Interviewer: The target is the sporulation protein YqfC from Blautia: MEKRLNWKDNLVKAAGIPEDLAYGQPVVTVTGHRRAVIQNYRGILLYTSEKLVLRTSHGIVTVCGKDLQILSYCGDEMEITGWIGDIHLG

The starting binder is an antibody Fv: VH: QVQLVQSGAEVKKPGSSVKVSCKASGYTFTDYMIHWVRQAPGQGLEWMGWIIPVIDIAQYNEKFKGRVTITADKSTSTAYMELSSLRSEDTAVYYCARVYRGNAYWGQGTTVTVSS VL: DIQMTQSPSSLSASVGDRVTITCKASQNIDNYLAWYQQKPGKAPKSLISSGSTLASGVPSRFSGSGSGTDFTLTISSLQPEDFATYFCQQYYSKPYTFGQGTKVEIK

Computed backbone of the complex, before any changes:
């Protein structure tokens, strides 16, 4: 059991895949206040110019700010822009 | 392969409406935005709006506010753009495009001619 | 609205020439800039995104540079199939505006 539980970590390291992505955790990459990329979300719960709420397998990700816009998305990855004030990982 | 196939050319009278379709294939329709862009004869390109099909939310260039409606039918993987109260200056080729991170796949274009 | 101004509006060049087209934004757009190629009667084709990233299948003779307000598209050695009109577009904020285009013609 212990050896079987570690196979995923070994495969991820051998393949060069970022560990967070391989385990399905949400990943939020923020550049200043202007831009964020969110990966591994499962759904969009709310989208307004002040608030973006995303469901993930590990809780709710909430982005608060002004003039928030989804610039692009592809399945479980999105790029948002605007003025980002807060990012809450629930 | 990603493919966007648009409806055929239309000739319309001023004051009427046109609805252009854009049927997507070769990818999961709800995974991407669809943009609409037009080009008047001999002119540059003008962004009209986009739709996020998965949540059925569209946004528009304010220039067209009140006259353009962008919709999507997830069951047929088809996006639509309807422009109302047509004027002669609306004569253009209308394009749909699937856009992701600044990279676009374009439909073939739909010529709309508005004349009396 | 963010205005995108291209220079020149047209140019004449020979096969093998180095061609440079500029695009200026009326305000900072970071690197949210795309370049498109359009031939008569055809839909535009993506060349470059994010100011400098080549789209899939685009020849390496095309390159993009710049950030902020000043951007450049360069064709290092012009080929017969490169005679077309080129557009820049900002996607920093709505409405996503295009430059007026640069027509590249055979000399």

Where do they meet?

Designer: Mainly along the target's strands from Q69 to E79, including the loop residue G75, with R34, R35, I44 and Y47 nearby. Numbering is sequential along each chain. The structures and binding effects may be plausible, but all are computed, not measured.

Interviewer: Heavy-chain D31 makes a backbone-to-backbone hydrogen bond with target G75, and light-chain Y92 hydrogen-bonds to target R34. Any binding benefit from heavy-chain D31P + light-chain Y92M?

Designer: None. The pair is a large predicted liability, and no reliable binding pose emerges. Proline restricts the backbone and lacks an amide hydrogen, which may disturb the G75 pairing, though either substitution could be responsible.

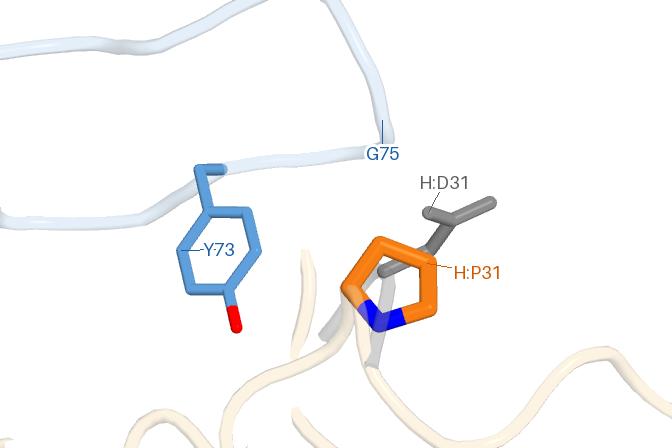
Heavy-chain D31P overlaid on the earlier pose near target Y73 and G75, with the old side chain gray, the new one orange and target residues blue. Dashes in these pictures mark polar contacts in a single prediction; some don't hold up in repeat predictions, and the text doesn't count them.

Interviewer: Next to that G75 contact, heavy-chain Y32 rests on target C74 and bonds through its backbone to Y73. Is heavy-chain D31A+Y32T an upgrade?

Designer: No, a steep predicted downgrade, again without a trustworthy pose. Shrinking both side chains may remove support for this loop against the target.

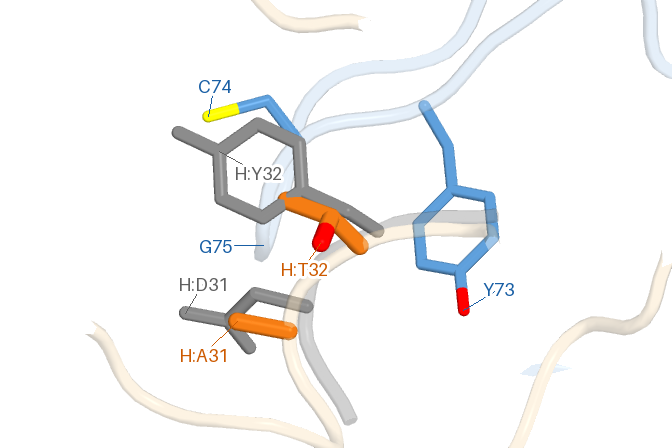
Heavy-chain D31A+Y32T overlaid on the earlier pose, with target Y73, C74 and G75.

Interviewer: Heavy-chain R101 forms a salt bridge with target E77, close to R35. Light-chain Y32 touches target L71 and hydrogen-bonds to R35 and E79. Imagine heavy-chain R101K + light-chain Y32R. How would affinity compare?

Designer: Predicted affinity is lower. The lysine keeps the E77 bridge and the new arginine pairs with E79, but it also sits near the positive R35. That repulsion may contribute, as may the lost packing of light-chain Y92 against target R34.

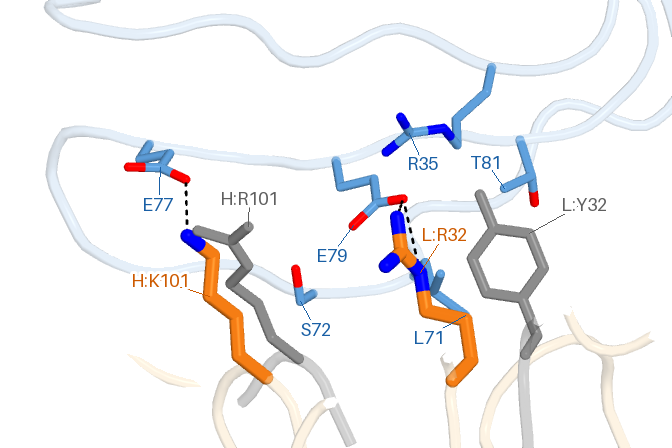
Heavy-chain R101K + light-chain Y32R, with target R35, L71, E77 and E79.

Interviewer: Light-chain G51 has no lasting contact with the target. Does G51A make a better or a worse binder?

Designer: Neither; predicted binding stays comparable. Alanine makes no steady contact either, which probably explains it. The starting design remains the running best.

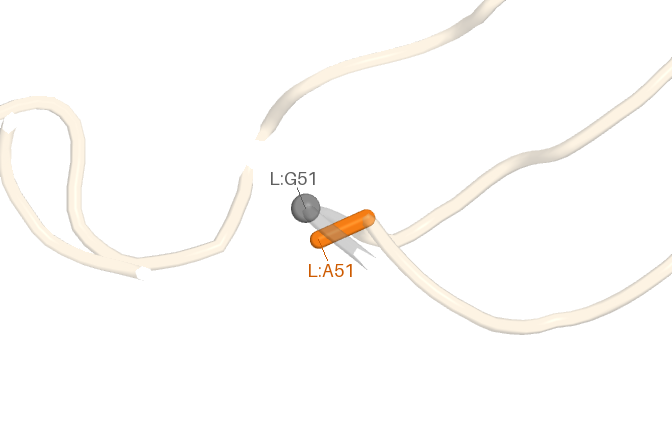
Light-chain G51A, with no target residue close enough to draw.

Interviewer: Heavy-chain I52 lies against target I70 and Y73. Any benefit from I52L?

Designer: Yes, a predicted benefit, and this variant becomes the running best. Leucine keeps Y73 and lets go of I70. Heavy-chain V54 now meets Y73 too, while heavy-chain T30 loses its backbone hydrogen bond to it. Moving the side chain's branch point may let the loop settle better around that aromatic ring.

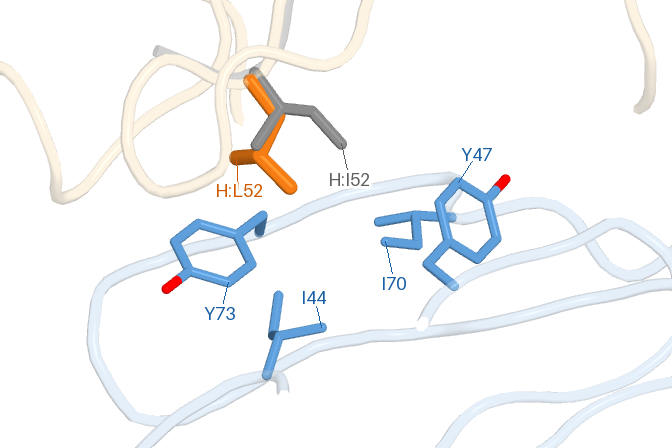
Heavy-chain I52L, with target I44, Y47, I70 and Y73.

Interviewer: Heavy-chain Y100 covers target S72, Y73 and C74 and hydrogen-bonds to E77. Light-chain Y32 contacts target R35, L71 and E79. Is heavy-chain Y100I + light-chain Y32H an upgrade?

Designer: No, a large predicted downgrade. Histidine keeps hydrogen bonds to R35 and E79 but leaves L71, and isoleucine only grazes C74. The smaller replacements probably cannot fill the space the tyrosines occupy.

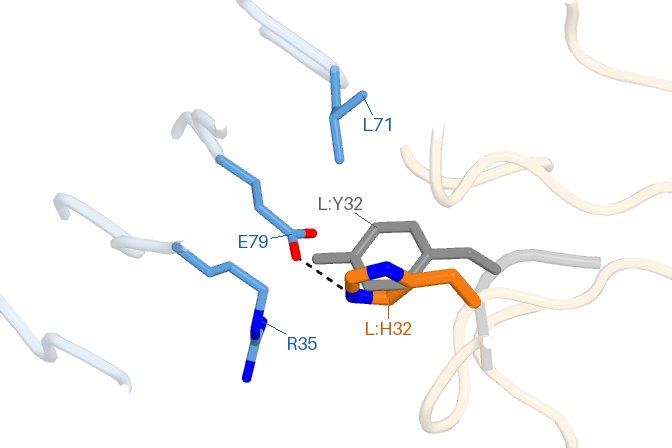
Light-chain Y32H, with target R35, L71 and E79.

Interviewer: Heavy-chain Y32 and Y100 both touch target C74. Suppose the running best differs only by heavy-chain Y32H+Y100E. What happens to affinity?

Designer: It is predicted to fall. Histidine still rests on C74, but glutamate hardly reaches it and makes none of Y100's other contacts. Losing the ring and placing an acid near target E77 is a plausible cause, though this variant doesn't isolate it.

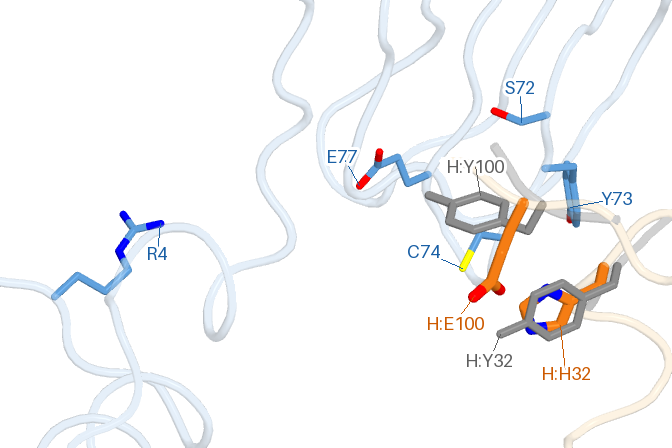
Heavy-chain Y32H+Y100E, with target S72, Y73, C74 and E77.

Interviewer: In the running best, heavy-chain R101 forms salt bridges with target E77 and E79, and light-chain Y92 hydrogen-bonds to target R34. Better or worse with heavy-chain R101M + light-chain Y92W?

Designer: A worse binder, by prediction. Methionine touches target S72 and makes a backbone hydrogen bond to it, while tryptophan lies against target R35. Those contacts apparently don't repay the lost salt bridges and R34 bond.

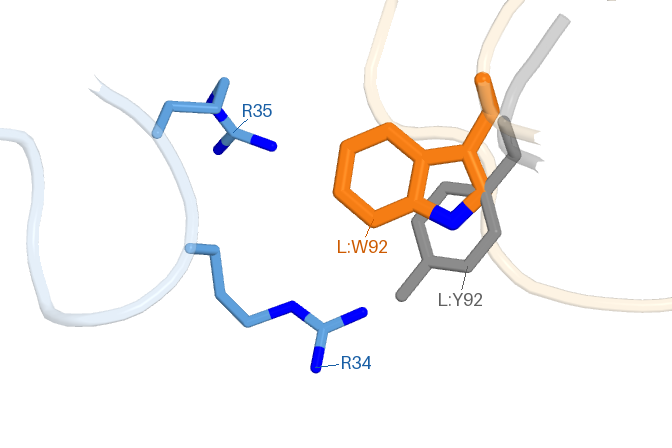
Light-chain Y92W, with target R34 and R35.

Interviewer: Light-chain D30 has no steady partner, and light-chain K94 leans on target Q69. Any benefit from D30S+K94Y?

Designer: Yes, a computed gain, and both substitutions carry forward. The tyrosine spans target Q69, I70 and L71, hydrogen-bonding to the backbone of the latter two. Light-chain Y96 also gains a bond to the L71 backbone, and light-chain Y92 shifts from target R34 to R35. Serine makes no lasting contact, so the tyrosine's ring and hydroxyl are the likelier explanation, but removing the aspartate could matter too.

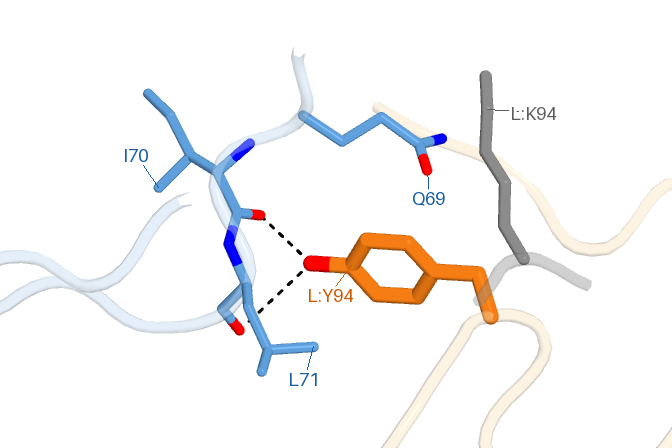
Light-chain K94Y, with target Q69, I70 and L71.

Interviewer: Heavy-chain Y100 hydrogen-bonds to target E77, and light-chain Y32 to target E79. Is heavy-chain Y100E + light-chain Y32E an upgrade?

Designer: No, a severe predicted downgrade, with no dependable pose. Each substitution trades an aromatic hydrogen-bond donor for a negative charge facing a target glutamate, so repulsion probably compounds the lost packing.

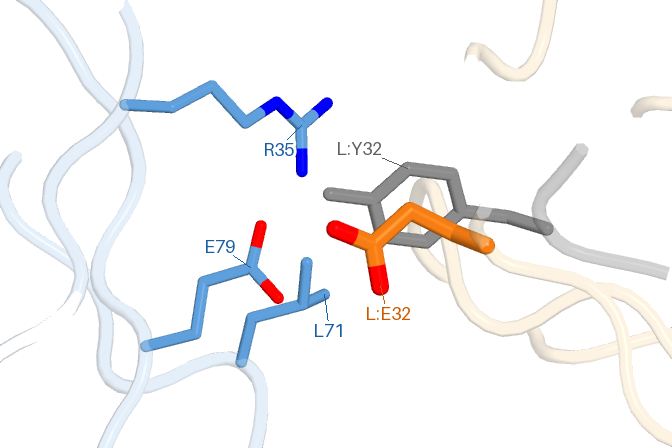
Light-chain Y32E, with target R35, L71 and E79.

Interviewer: Heavy-chain I57 touches target Y47. Picture the running best with only I57P. How does affinity compare?

Designer: Modelled affinity is roughly unchanged, so the substitution isn't kept. Proline still meets Y47, although heavy-chain V54 loses touch with target Y73. A compact nonpolar side chain seems sufficient here.

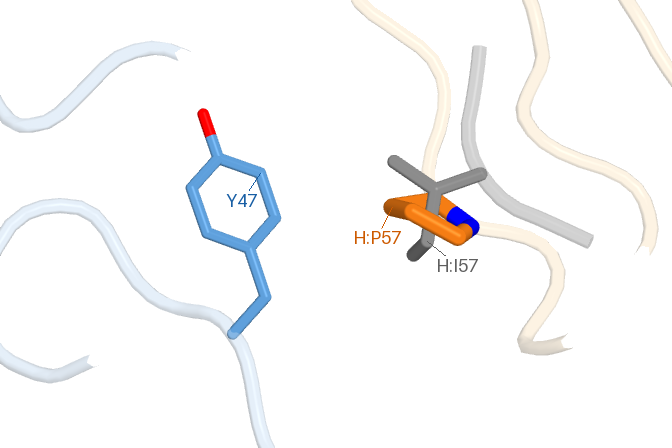
Heavy-chain I57P, with target Y47.

Interviewer: Heavy-chain Y100 still covers target S72 to C74, and heavy-chain R101 now pairs with target E79 alone. Does Y100M+R101H make the binder better or worse?

Designer: Far worse in the prediction, and no convincing pose appears. Methionine lacks the ring and hydroxyl, and histidine is shorter than arginine and mostly neutral. The loop probably loses both packing and charge pairing.

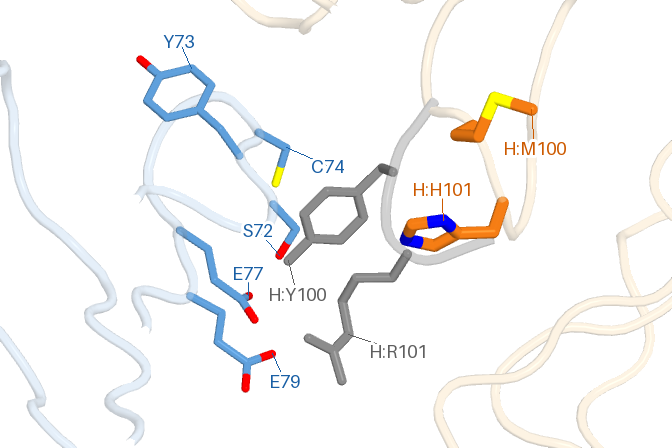
Heavy-chain Y100M+R101H overlaid on the earlier pose, with target S72, Y73, C74, E77 and E79.

Interviewer: Heavy-chain I57 sits on target Y47, while light-chain Y96 touches target L71 and bonds to its backbone. Any benefit from heavy-chain I57V + light-chain Y96F?

Designer: Yes, a predicted benefit, making this the running best. Valine keeps Y47, phenylalanine keeps L71, and heavy-chain M33 regains a contact with target S72. Yet light-chain positions 94 and 96 both lose their hydrogen bonds to L71. A buried hydroxyl may cost more in shed water than its bond returns, but the contacts don't clearly explain the gain or show which substitution supplies it.

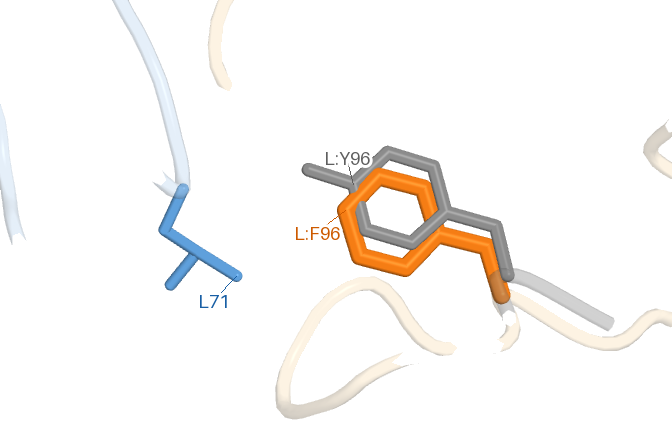
Light-chain Y96F, with target L71.

Interviewer: Heavy-chain T30 now only brushes target Y73. Is T30I an upgrade?

Designer: No, more of a predicted sidegrade, and it isn't kept. Isoleucine touches Y73 just as lightly, suggesting a peripheral position. Heavy-chain R101 recovers its bridge to target E77 without evident benefit.

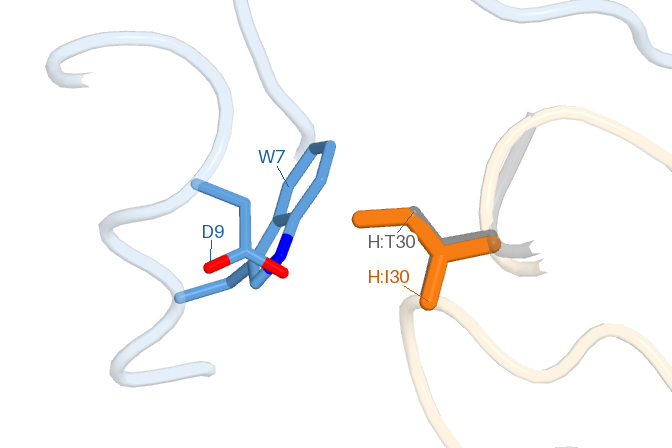
Heavy-chain T30I, with the earlier binder overlaid on the new pose and target W7 and D9 drawn.

Interviewer: Heavy-chain D31 still pairs with the backbone of target G75, and heavy-chain L52 rests on target Y73. Imagine D31L+L52T. How would affinity compare?

Designer: Expected affinity is much lower. Both positions keep those partners, so the contacts don't explain the drop. Threonine may be too small and polar beside Y73, or the aspartate may matter beyond its backbone bond.

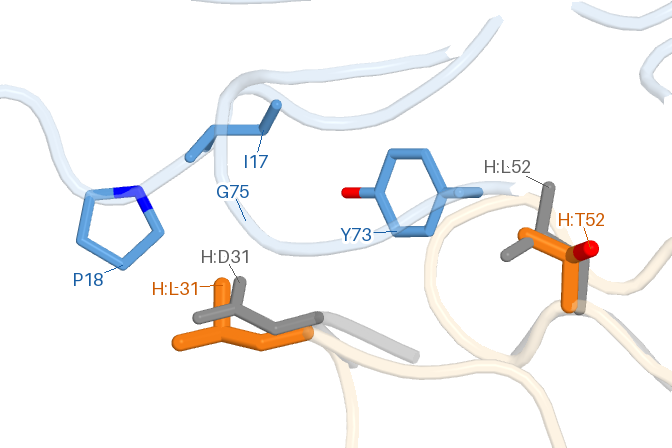
Heavy-chain D31L+L52T, with the earlier binder overlaid on the new pose and target I17, P18, Y73 and G75 drawn.

Interviewer: Heavy-chain T30 skims target Y73, and light-chain Y92 lies against target R35 with a backbone hydrogen bond. Better or worse with heavy-chain T30M + light-chain Y92I?

Designer: Neither; predicted binding is comparable, and the running best stands. Methionine scarcely reaches Y73, and isoleucine stays against R35 without the bond. Both positions appear fairly tolerant in this design.

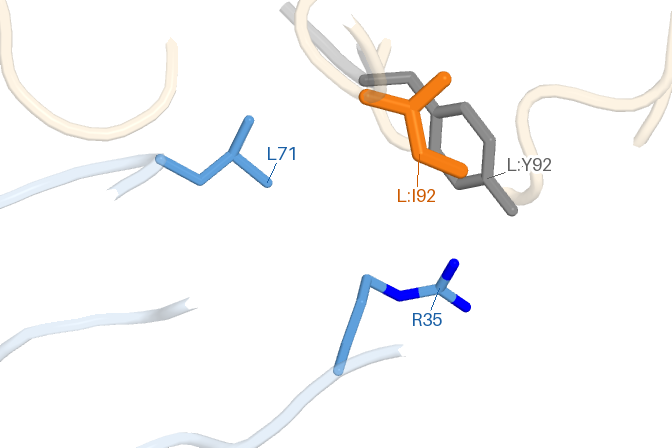
Light-chain Y92I, with target R35 and L71.

Interviewer: Which design is best overall?

Designer: The one carrying heavy-chain I52L+I57V and light-chain D30S+K94Y+Y96F. It is predicted to bind far better than the start, with a confidently modelled interface: VH: QVQLVQSGAEVKKPGSSVKVSCKASGYTFTDYMIHWVRQAPGQGLEWMGWILPVIDVAQYNEKFKGRVTITADKSTSTAYMELSSLRSEDTAVYYCARVYRGNAYWGQGTTVTVSS VL: DIQMTQSPSSLSASVGDRVTITCKASQNISNYLAWYQQKPGKAPKSLISSGSTLASGVPSRFSGSGSGTDFTLTISSLQPEDFATYFCQQYYSYPFTFGQGTKVEIK

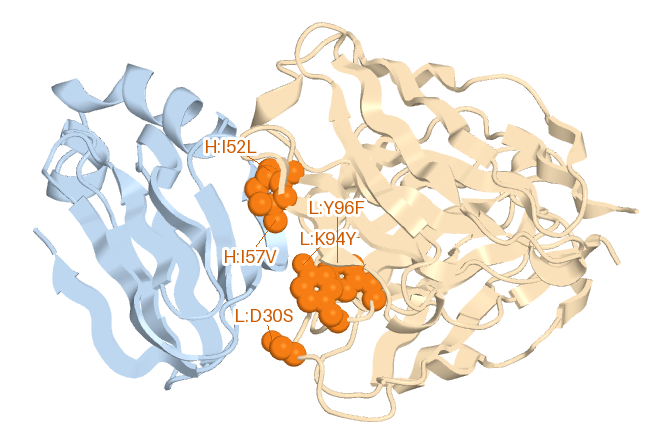
The whole final complex, with the target pale blue, the binder pale orange and side chains that differ from the start as orange spheres.

Interviewer: What does this target want from a binder?

Designer: The predictions favor aromatic cover along target Q69 to C74, with hydrogen-bond donors facing E77 and E79. That means tyrosines at heavy-chain 100 and 32 and light-chain 32 and 94, plus arginine at heavy-chain 101. They also favor nonpolar partners: heavy-chain L52 for target Y73, heavy-chain V57 for target Y47, and light-chain F96 for target L71.

They argue against acids facing the target's glutamates, and against replacing heavy-chain Y100, R101 or D31, or either chain's Y32. Every variant changing one of those fares worse, although each carries a second substitution, so individual blame remains an inference. Heavy-chain 30 and light-chain 51 appear to leave more freedom.